Designing a Minibinder Against a DUF35 Domain-Containing Protein

The target is a bacterial DUF35 domain-containing protein.

Target sequence: MSDQLDFPVPKDPDEHTYKGFFDGLQKKILRARQCCSCGQWQWPPHRFCSQCQSTEFDWHDIPHRGIVYSYTVMHRAFRDYFADKLPYGVVIVEAGPVHISGRFIGNPASLACGMPVGIAWDDLATKGASPAWQAV

Starting binder sequence: DFYLYFKKLQIIQRALLYPESRRETLAEFMSFLVNEAGFSKEEAYEFVKSFVENNGFSQEDLKEGLKLFQ

Predicted complex (target, then binder):
């Protein structure tokens, strides 16, 4: 098995592929990367551009506001993390050039596609997991 | 564990955004829950079934995803 397996989430947040994203979260800056060769935007980061197979990307700051492109309401706990917070929302946010997933802060019954949201910087987001989103 | 949480979000995003590969994504969801997240097969099935039902995804995709998982 290759020592360069392309997983969607690294086990080490200092991995080259994800480093710009996690460094941004530590500074409360949302970042995504764009292929240097063909210009395709990428989130989540992967080793290769899906369009042209280049491995060269530039990191860019992206907006901290967006709209709910899609969402789901989770009614089952994922291990211990959400056992006492059911139901909870997961949103896919159109934030500038990318679709970015995260949990919704608020009553999931209020979710609708097209609804404006902004980043909520909680402990989970700043410790390198993923940003959360809330109604604005 | 941040790894498991982040990977769950990625699987959910692919299932929501890409219906053409949804059955393969549901198979991946089963595999992730059982092989990485510590669910029994029964617990994983109930989780994924609930996810499919709550999102109005086709029961055919669930059935085919379960076949691919096995």
């Amino acid at each position: 098995m290759s020592d360069q397996l392309d997983f969607p989430v690294p086990k080490d947040p200092d991995e080259h592929t994800y480093k710009g994203f996690f460094d941004g979260l530590q500074k409360k800056i949302l970042r995504a990367r764009q292929c240097c060769s063909c210009g395709q935007w990428q989130w989540p980061p992967h080793r290769f551009c899906s369009q042209c197979q280049s491995t060269e990307f530039d990191w860019h700051d992206i907006p901290h506001r967006g709209i709910v492109y899609s969402y789901t309401v989770m009614h089952r706990a994922f291990r211990d993390y959400f056992a006492d917070k059911l139901p909870y929302g997961v949103v896919i946010v159109e934030a500038g050039p990318v679709h970015i997933s995260g949990r919704f802060i608020g009553n999931p019954a209020s979710l609708a596609c097209g609804m404006p949201v902004g980043i909520a910087w909680d402990d989970l987001a700043t410790k390198g997991a993923s940003p959360a989103w809330q109604a604005v | 564990d941040f790894y498991l949480y982040f990977k769950k979000l990625q699987i959910i995003q692919r299932a929501l955004l890409y219906p053409e590969s949804r059955r393969e994504t549901l198979a991946e969801f089963m595999s992730f829950l059982v092989n990485e997240a510590g669910f029994s097969k029964e617990e994983a099935y109930e989780f994924v079934k609930s996810f499919v039902e709550n999102n109005g995804f086709s029961q055919e995709d669930l059935k085919e995803g379960l076949k691919l998982f096995q």

Everything said here about binding, structures and outcomes alike, comes from computational prediction rather than measurement.

Mutant 1. The starting binder is the first template, meaning the best design so far and the one being mutated. What does Q13W, in its first helix, do?

Result. Predicted binding is much weaker. Binder Gln13 lies against target Ile92 and hydrogen bonds to the backbone of His99 and Ser101, as well as to the Ser101 side chain. With tryptophan, the binder adopts a different pose and trades these bonds for one to target Ser70. The large, rigid ring probably cannot fit where glutamine reaches.

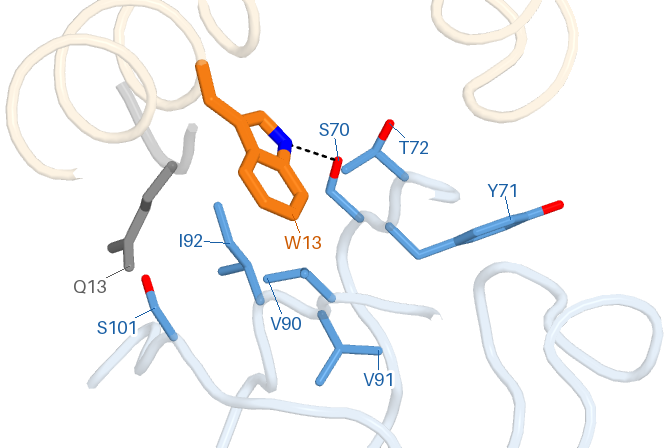
Q13W, with the old side chain in gray, the new one in orange, and target residues including Ser70, Ile92 and Ser101 in blue. The close-ups each come from a single predicted structure, whose polar contacts are dashed; the text follows the consensus of the predictions, so the two can differ.

Mutant 2. How does Q13L fare at the same position?

Result. The calculation strongly disfavors it, and the binder can no longer be placed reliably on the target. Leucine is close to glutamine in size, but its side chain cannot hydrogen bond. This suggests that the site beside target His99 and Ser101 needs polar bonds as well as a suitable shape.

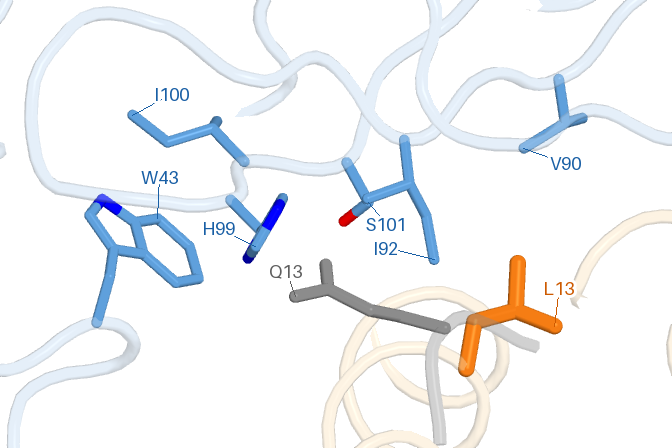
Q13L among target residues including Trp43, Ile92, His99 and Ser101.

Mutant 3. What follows from F2L, near the start of the first helix?

Result. Predicted affinity is about the same, so the template stays. Binder Phe2 touches target Ala129. Leucine keeps that contact and adds Phe7, Pro8 and Lys127, while binder Phe6 loses target Ser130. Touching more residues does not necessarily make a better interface.

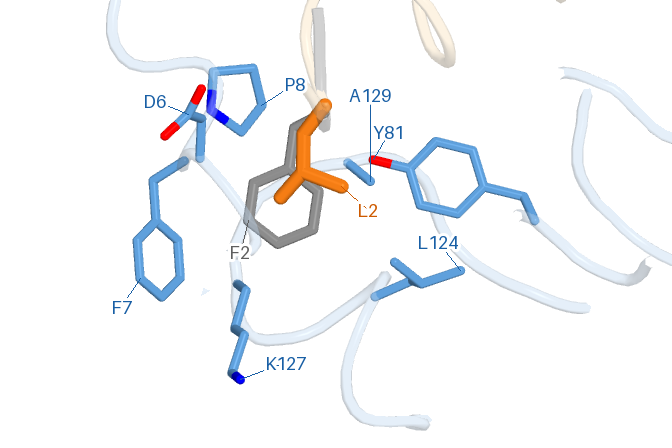
F2L with nearby target residues, including Phe7, Pro8, Lys127 and Ala129.

Mutant 4. What happens with Q13R in the first helix?

Result. The modelled interface improves, and this mutant becomes the template. Like glutamine, binder Arg13 rests against target Ile92 and Ser101 and bonds to the His99 backbone. It gives up the hydrogen bonds to Ser101 but reaches Trp43, touching it and bonding to its backbone. Arginine's long, flexible chain ends in several hydrogen bond donors, which plausibly suits the backbone carbonyls here.

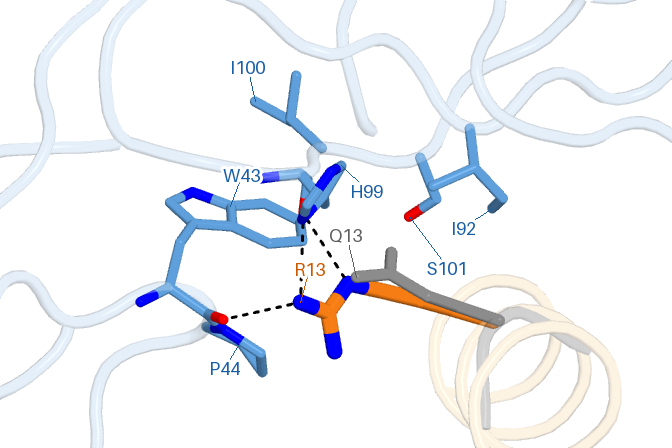
Q13R beside target residues including Trp43, Ile92, His99 and Ser101.

Mutant 5. With Arg13 carried forward, what is the effect of N55R in the third helix?

Result. Predicted affinity decreases sharply. Binder Asn55 hydrogen bonds to target Thr72, whereas arginine lies against Tyr69 and Ser70 and bonds to the Tyr69 backbone. The binder shifts, and its Leu4 loses target Phe78 and Arg79. The short asparagine seems to match a gap that arginine overshoots.

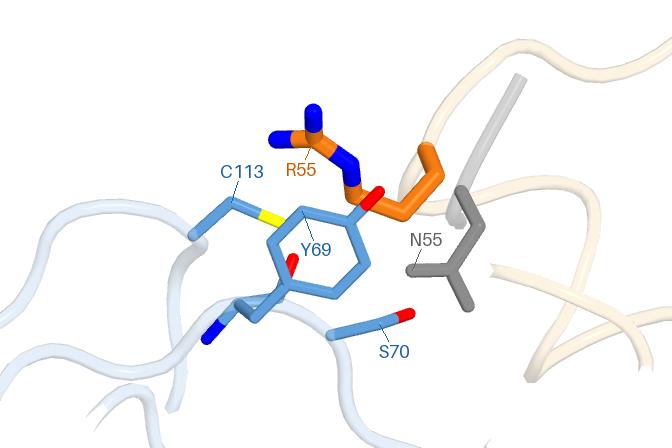
N55R near target Tyr69, Ser70 and Cys113, with the old binder superimposed on the new pose.

Mutant 6. How does the first helix respond to F6L?

Result. Predicted binding is essentially unchanged, and the template keeps Phe6. That ring sits among target Tyr18, Phe21, Phe22, Trp43 and Ala129, while leucine reaches only Phe22 and Ala129. A smaller hydrophobic side chain may suffice, though the contacts do not explain why the lost aromatic packing matters so little.

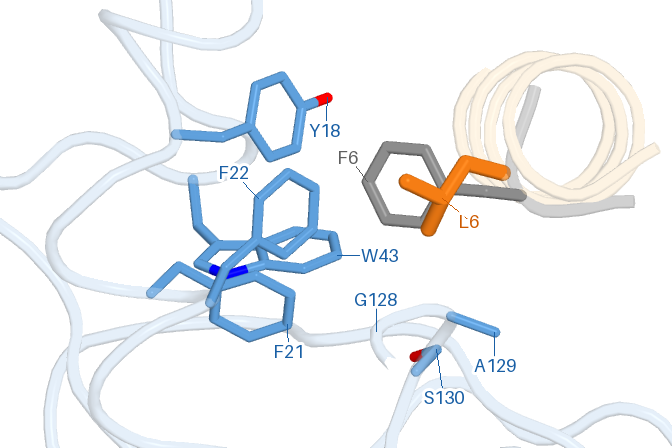
F6L with target residues including Tyr18, Phe21, Phe22 and Trp43.

Mutant 7. What does F39Y do in the loop after the second helix?

Result. The calculation is indifferent, and the mutation is not kept. Either ring rests on target Phe78, and the added hydroxyl finds no hydrogen bond partner on the target. The shared ring is presumably what counts.

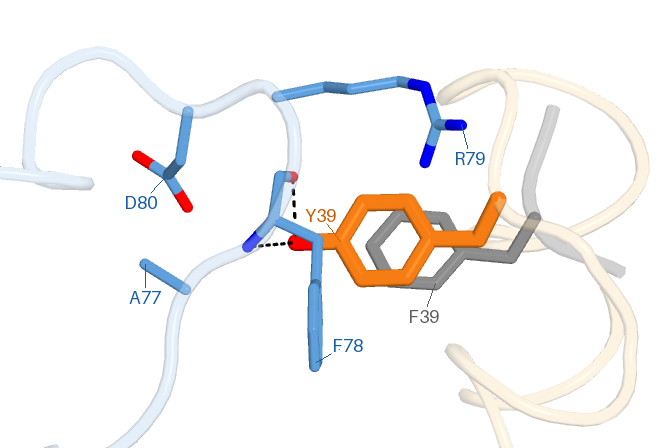
F39Y next to target Ala77, Phe78, Arg79 and Asp80.

Mutant 8. What is expected of I12P, within the first helix?

Result. The modelled interface deteriorates severely. Binder Ile12 touches target Met74, but the proline mutant has no dependable pose. Proline lacks the backbone amide hydrogen that a helix uses, so it probably distorts the segment carrying binder Arg13.

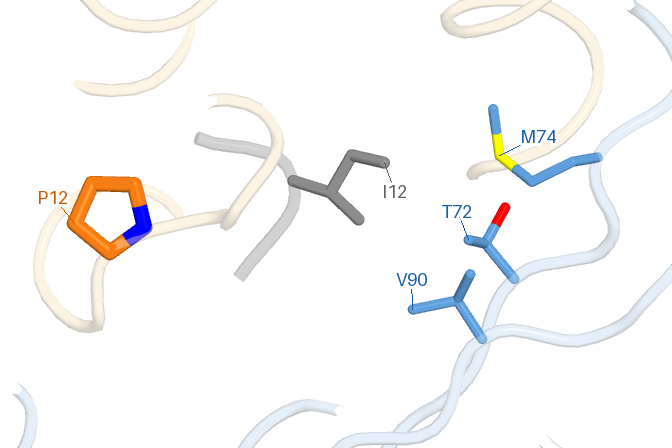
I12P overlaid on the earlier design's pose, with target Thr72, Met74 and Val90.

Mutant 9. How does R13Y compare with the template?

Result. Predicted binding is far weaker, and the binder's placement becomes uncertain. Tyrosine has a polar tip, but its stiff ring is unlikely to reproduce arginine's bonds to the backbone of target Trp43 and His99. Together with the tryptophan and leucine mutants, this points to a need for a flexible hydrogen bond donor.

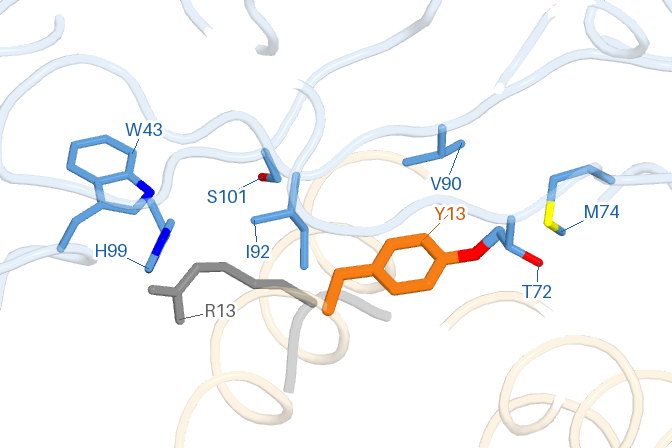
R13Y among target residues including Trp43, Ile92, His99 and Ser101.

Mutant 10. What comes of L17F, farther along the first helix?

Result. It is heavily disfavored by the calculation. Binder Leu17 fits against target Tyr69 and Ile92, whereas phenylalanine yields no trustworthy arrangement of the complex. Both side chains are hydrophobic, so the likely difficulty is the size and flat shape of the ring against these strands.

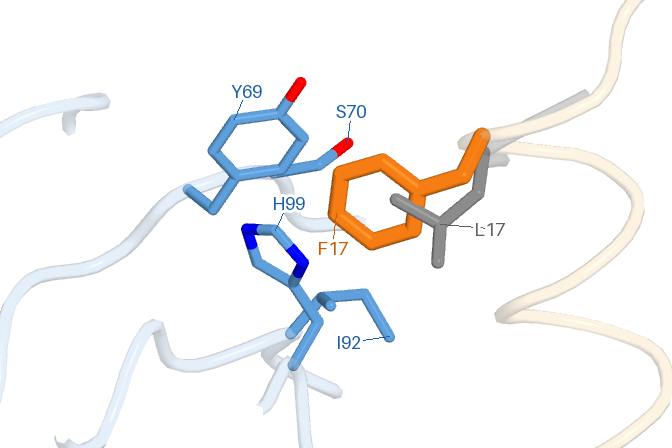
L17F overlaid on the earlier design's pose, with target Tyr69, Ser70, Ile92 and His99.

Mutant 11. What is the effect of Y3F, early in the first helix?

Result. Predicted affinity holds about level, and the template is retained. Binder Tyr3 touches target Pro8 and Pro10, while phenylalanine touches Pro10, Tyr18 and Phe22. The tyrosine hydroxyl makes no hydrogen bond to the target, which may be why it is dispensable.

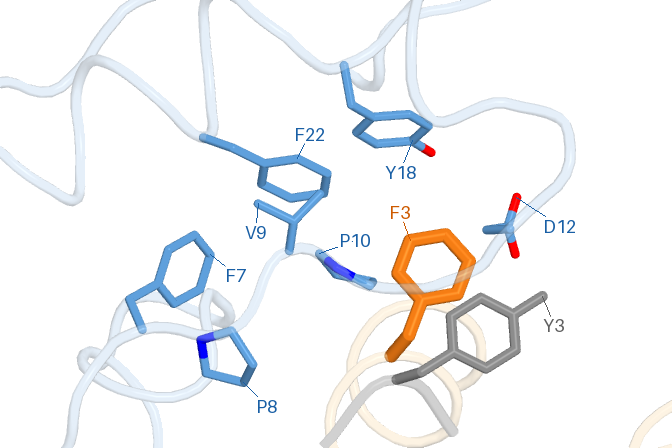
Y3F with target residues including Pro8, Pro10, Tyr18 and Phe22.

Mutant 12. How does I12Y fare in the same helix?

Result. Predicted affinity decreases greatly. Tyrosine keeps isoleucine's contact with target Met74 and adds Val90, but the salt bridge between binder Glu46 and target Arg76 disappears. These changes alone hardly explain so large a drop. One possibility is that the ring crowds a space suited to a compact side chain.

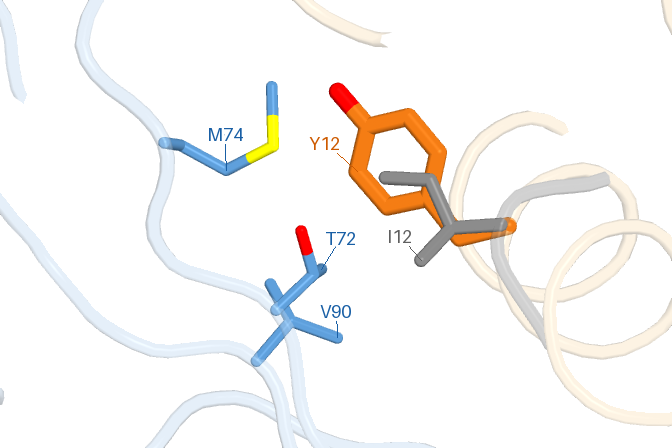
I12Y beside target Thr72, Met74 and Val90.

Mutant 13. What happens when the first helix carries F2Q?

Result. The modelled interface is about as good as before, and the template stays. In this template, binder Phe2 lies against target Tyr81, Leu124 and Lys127, whereas glutamine only grazes Pro8, Tyr81, Lys127 and Gly128. Since leucine is also tolerated, position 2 appears to contribute little.

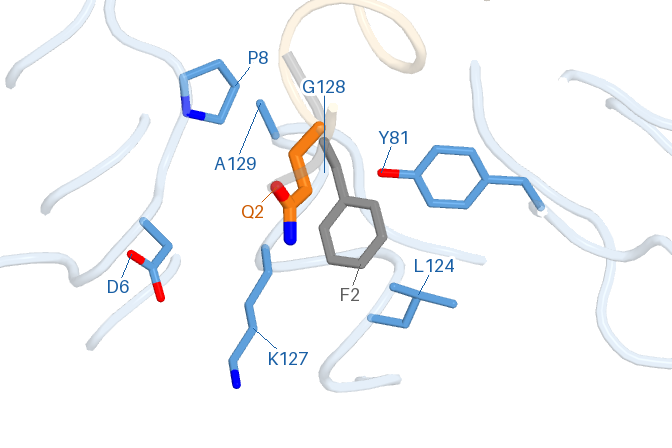
F2Q with target residues including Pro8, Tyr81, Leu124 and Lys127.

Mutant 14. What does D1Y do at the binder's amino terminus?

Result. Predicted binding is weaker. Binder Asp1 makes a backbone hydrogen bond with target Tyr81, while tyrosine simply leans on that residue. Binder Tyr5 also loses its contact with target Tyr81. The new ring may disturb the local arrangement more than its packing repays.

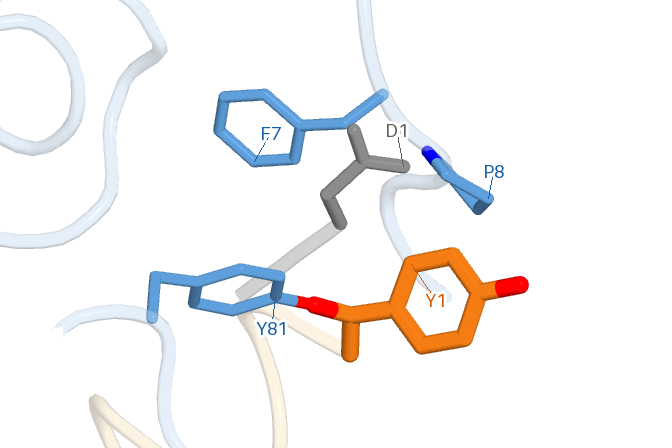
D1Y near target Phe7, Pro8 and Tyr81.

Mutant 15. What follows from K8Y in the first helix?

Result. Predicted binding is stronger, and this mutant, carrying both Tyr8 and Arg13, becomes the template. Lysine and tyrosine each lie against target Phe78 and hydrogen bond to Tyr88, so the partners alone do not explain the gain. A ring may fit Phe78 better and avoid partly burying a charge. Nearby, binder Leu9, Gln10 and Ile12 gain contacts with target Gly102, Pro44 and Val90, respectively, while binder Asp1, Phe2 and Leu4 give up contacts.

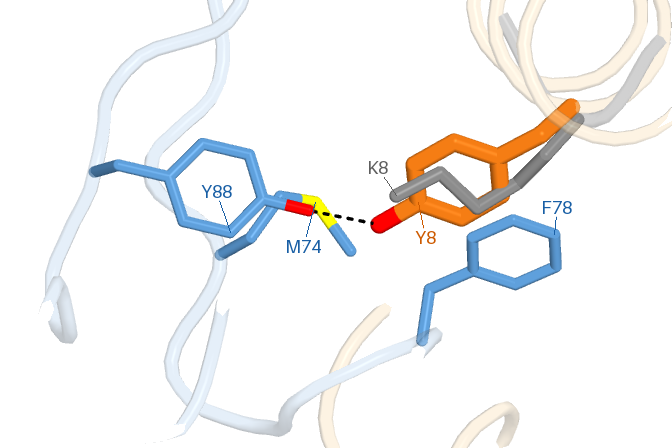
K8Y beside target Met74, Phe78 and Tyr88.

Mutant 16. On this template, what is the effect of E46W in the third helix?

Result. The calculation shows no real preference, so Glu46 stays. In this template, binder Glu46 only brushes target Arg76, and tryptophan makes a backbone hydrogen bond with the same residue. A negative charge here seems unnecessary, which also cautions against blaming the I12Y outcome solely on the lost salt bridge.

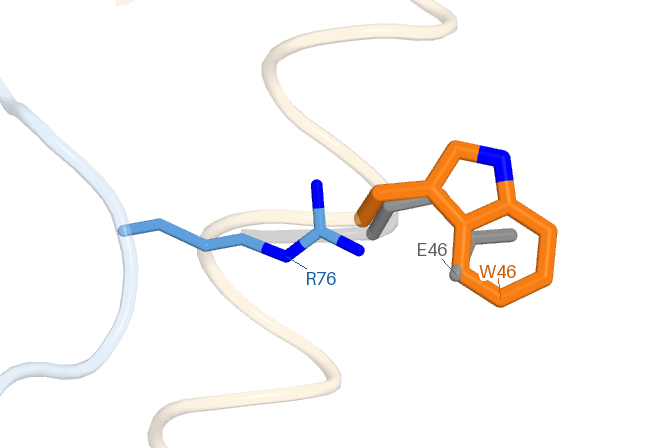
E46W next to target Arg76.

Mutant 17. How does Y3F behave now that the binder carries Tyr8?

Result. Predicted affinity again stays about the same, and the mutation is not kept. Binder Tyr3 now touches target Pro10 and Phe22, while phenylalanine touches Pro10, Asp12 and Tyr18. In both templates either ring reaches Pro10, and its other neighbors vary without evident consequence.

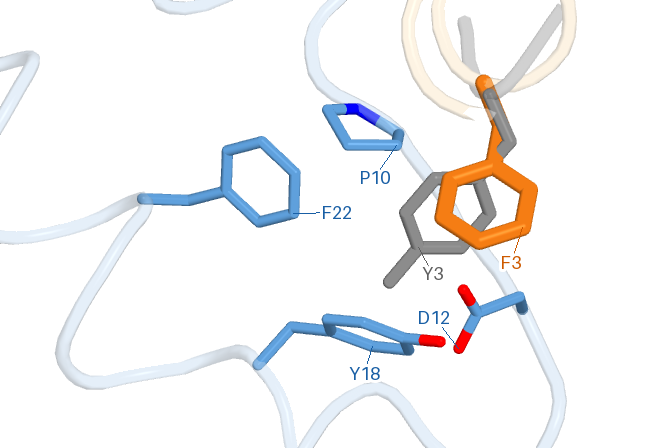
Y3F with target Pro10, Asp12, Tyr18 and Phe22.

The best design of the series combines Q13R and K8Y, and its predicted binding is much stronger than that of the starting binder. Its interface is modelled with confidence.

Final binder sequence: DFYLYFKYLQIIRRALLYPESRRETLAEFMSFLVNEAGFSKEEAYEFVKSFVENNGFSQEDLKEGLKLFQ

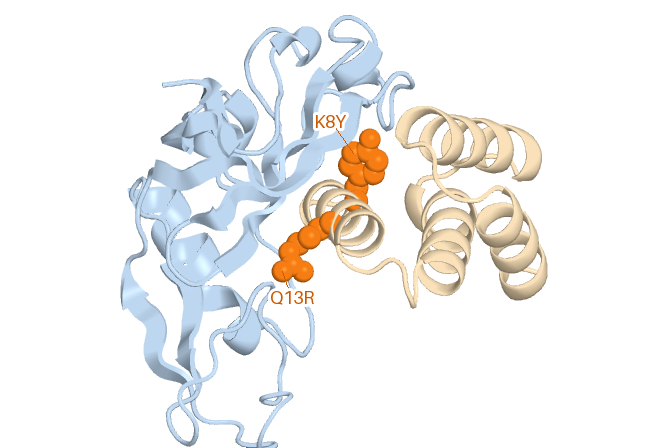
The whole final complex, with the target in pale blue, the binder in pale orange, and the side chains changed by K8Y and Q13R as orange spheres.

The predictions favor a binder whose first helix combines closely fitted hydrophobic side chains with well-placed hydrogen bonds. Position 13 appears to need a flexible donor: arginine does best, reaching the backbone of target Trp43 and His99, and glutamine comes next. At position 8, tyrosine is preferred to lysine against target Phe78 and Tyr88. Aliphatic side chains suit the target's strands, with binder Ile12 on Met74 and Val90, and binder Leu17 on Tyr69 and Ile92. In the third helix, the short, polar Asn55 suits target Thr72.

The final model also gathers binder Phe32, Leu33, Ala37, Phe39 and Phe47 around target Phe78, and binder Gln10 hydrogen bonds to target Trp43 and Ser101. Of these positions only 39 is varied, so their importance is inferred from the structure. Binder positions 2, 3, 6, 39 and 46 tolerate the mutations tried, without clear benefit.

The calculations argue against leucine or aromatic rings at position 13, proline or tyrosine at 12, phenylalanine at 17, arginine at 55 and, less strongly, tyrosine at 1. Where the binder meets the target's strands, they favor matching the available space and hydrogen bond partners over adding aromatic bulk.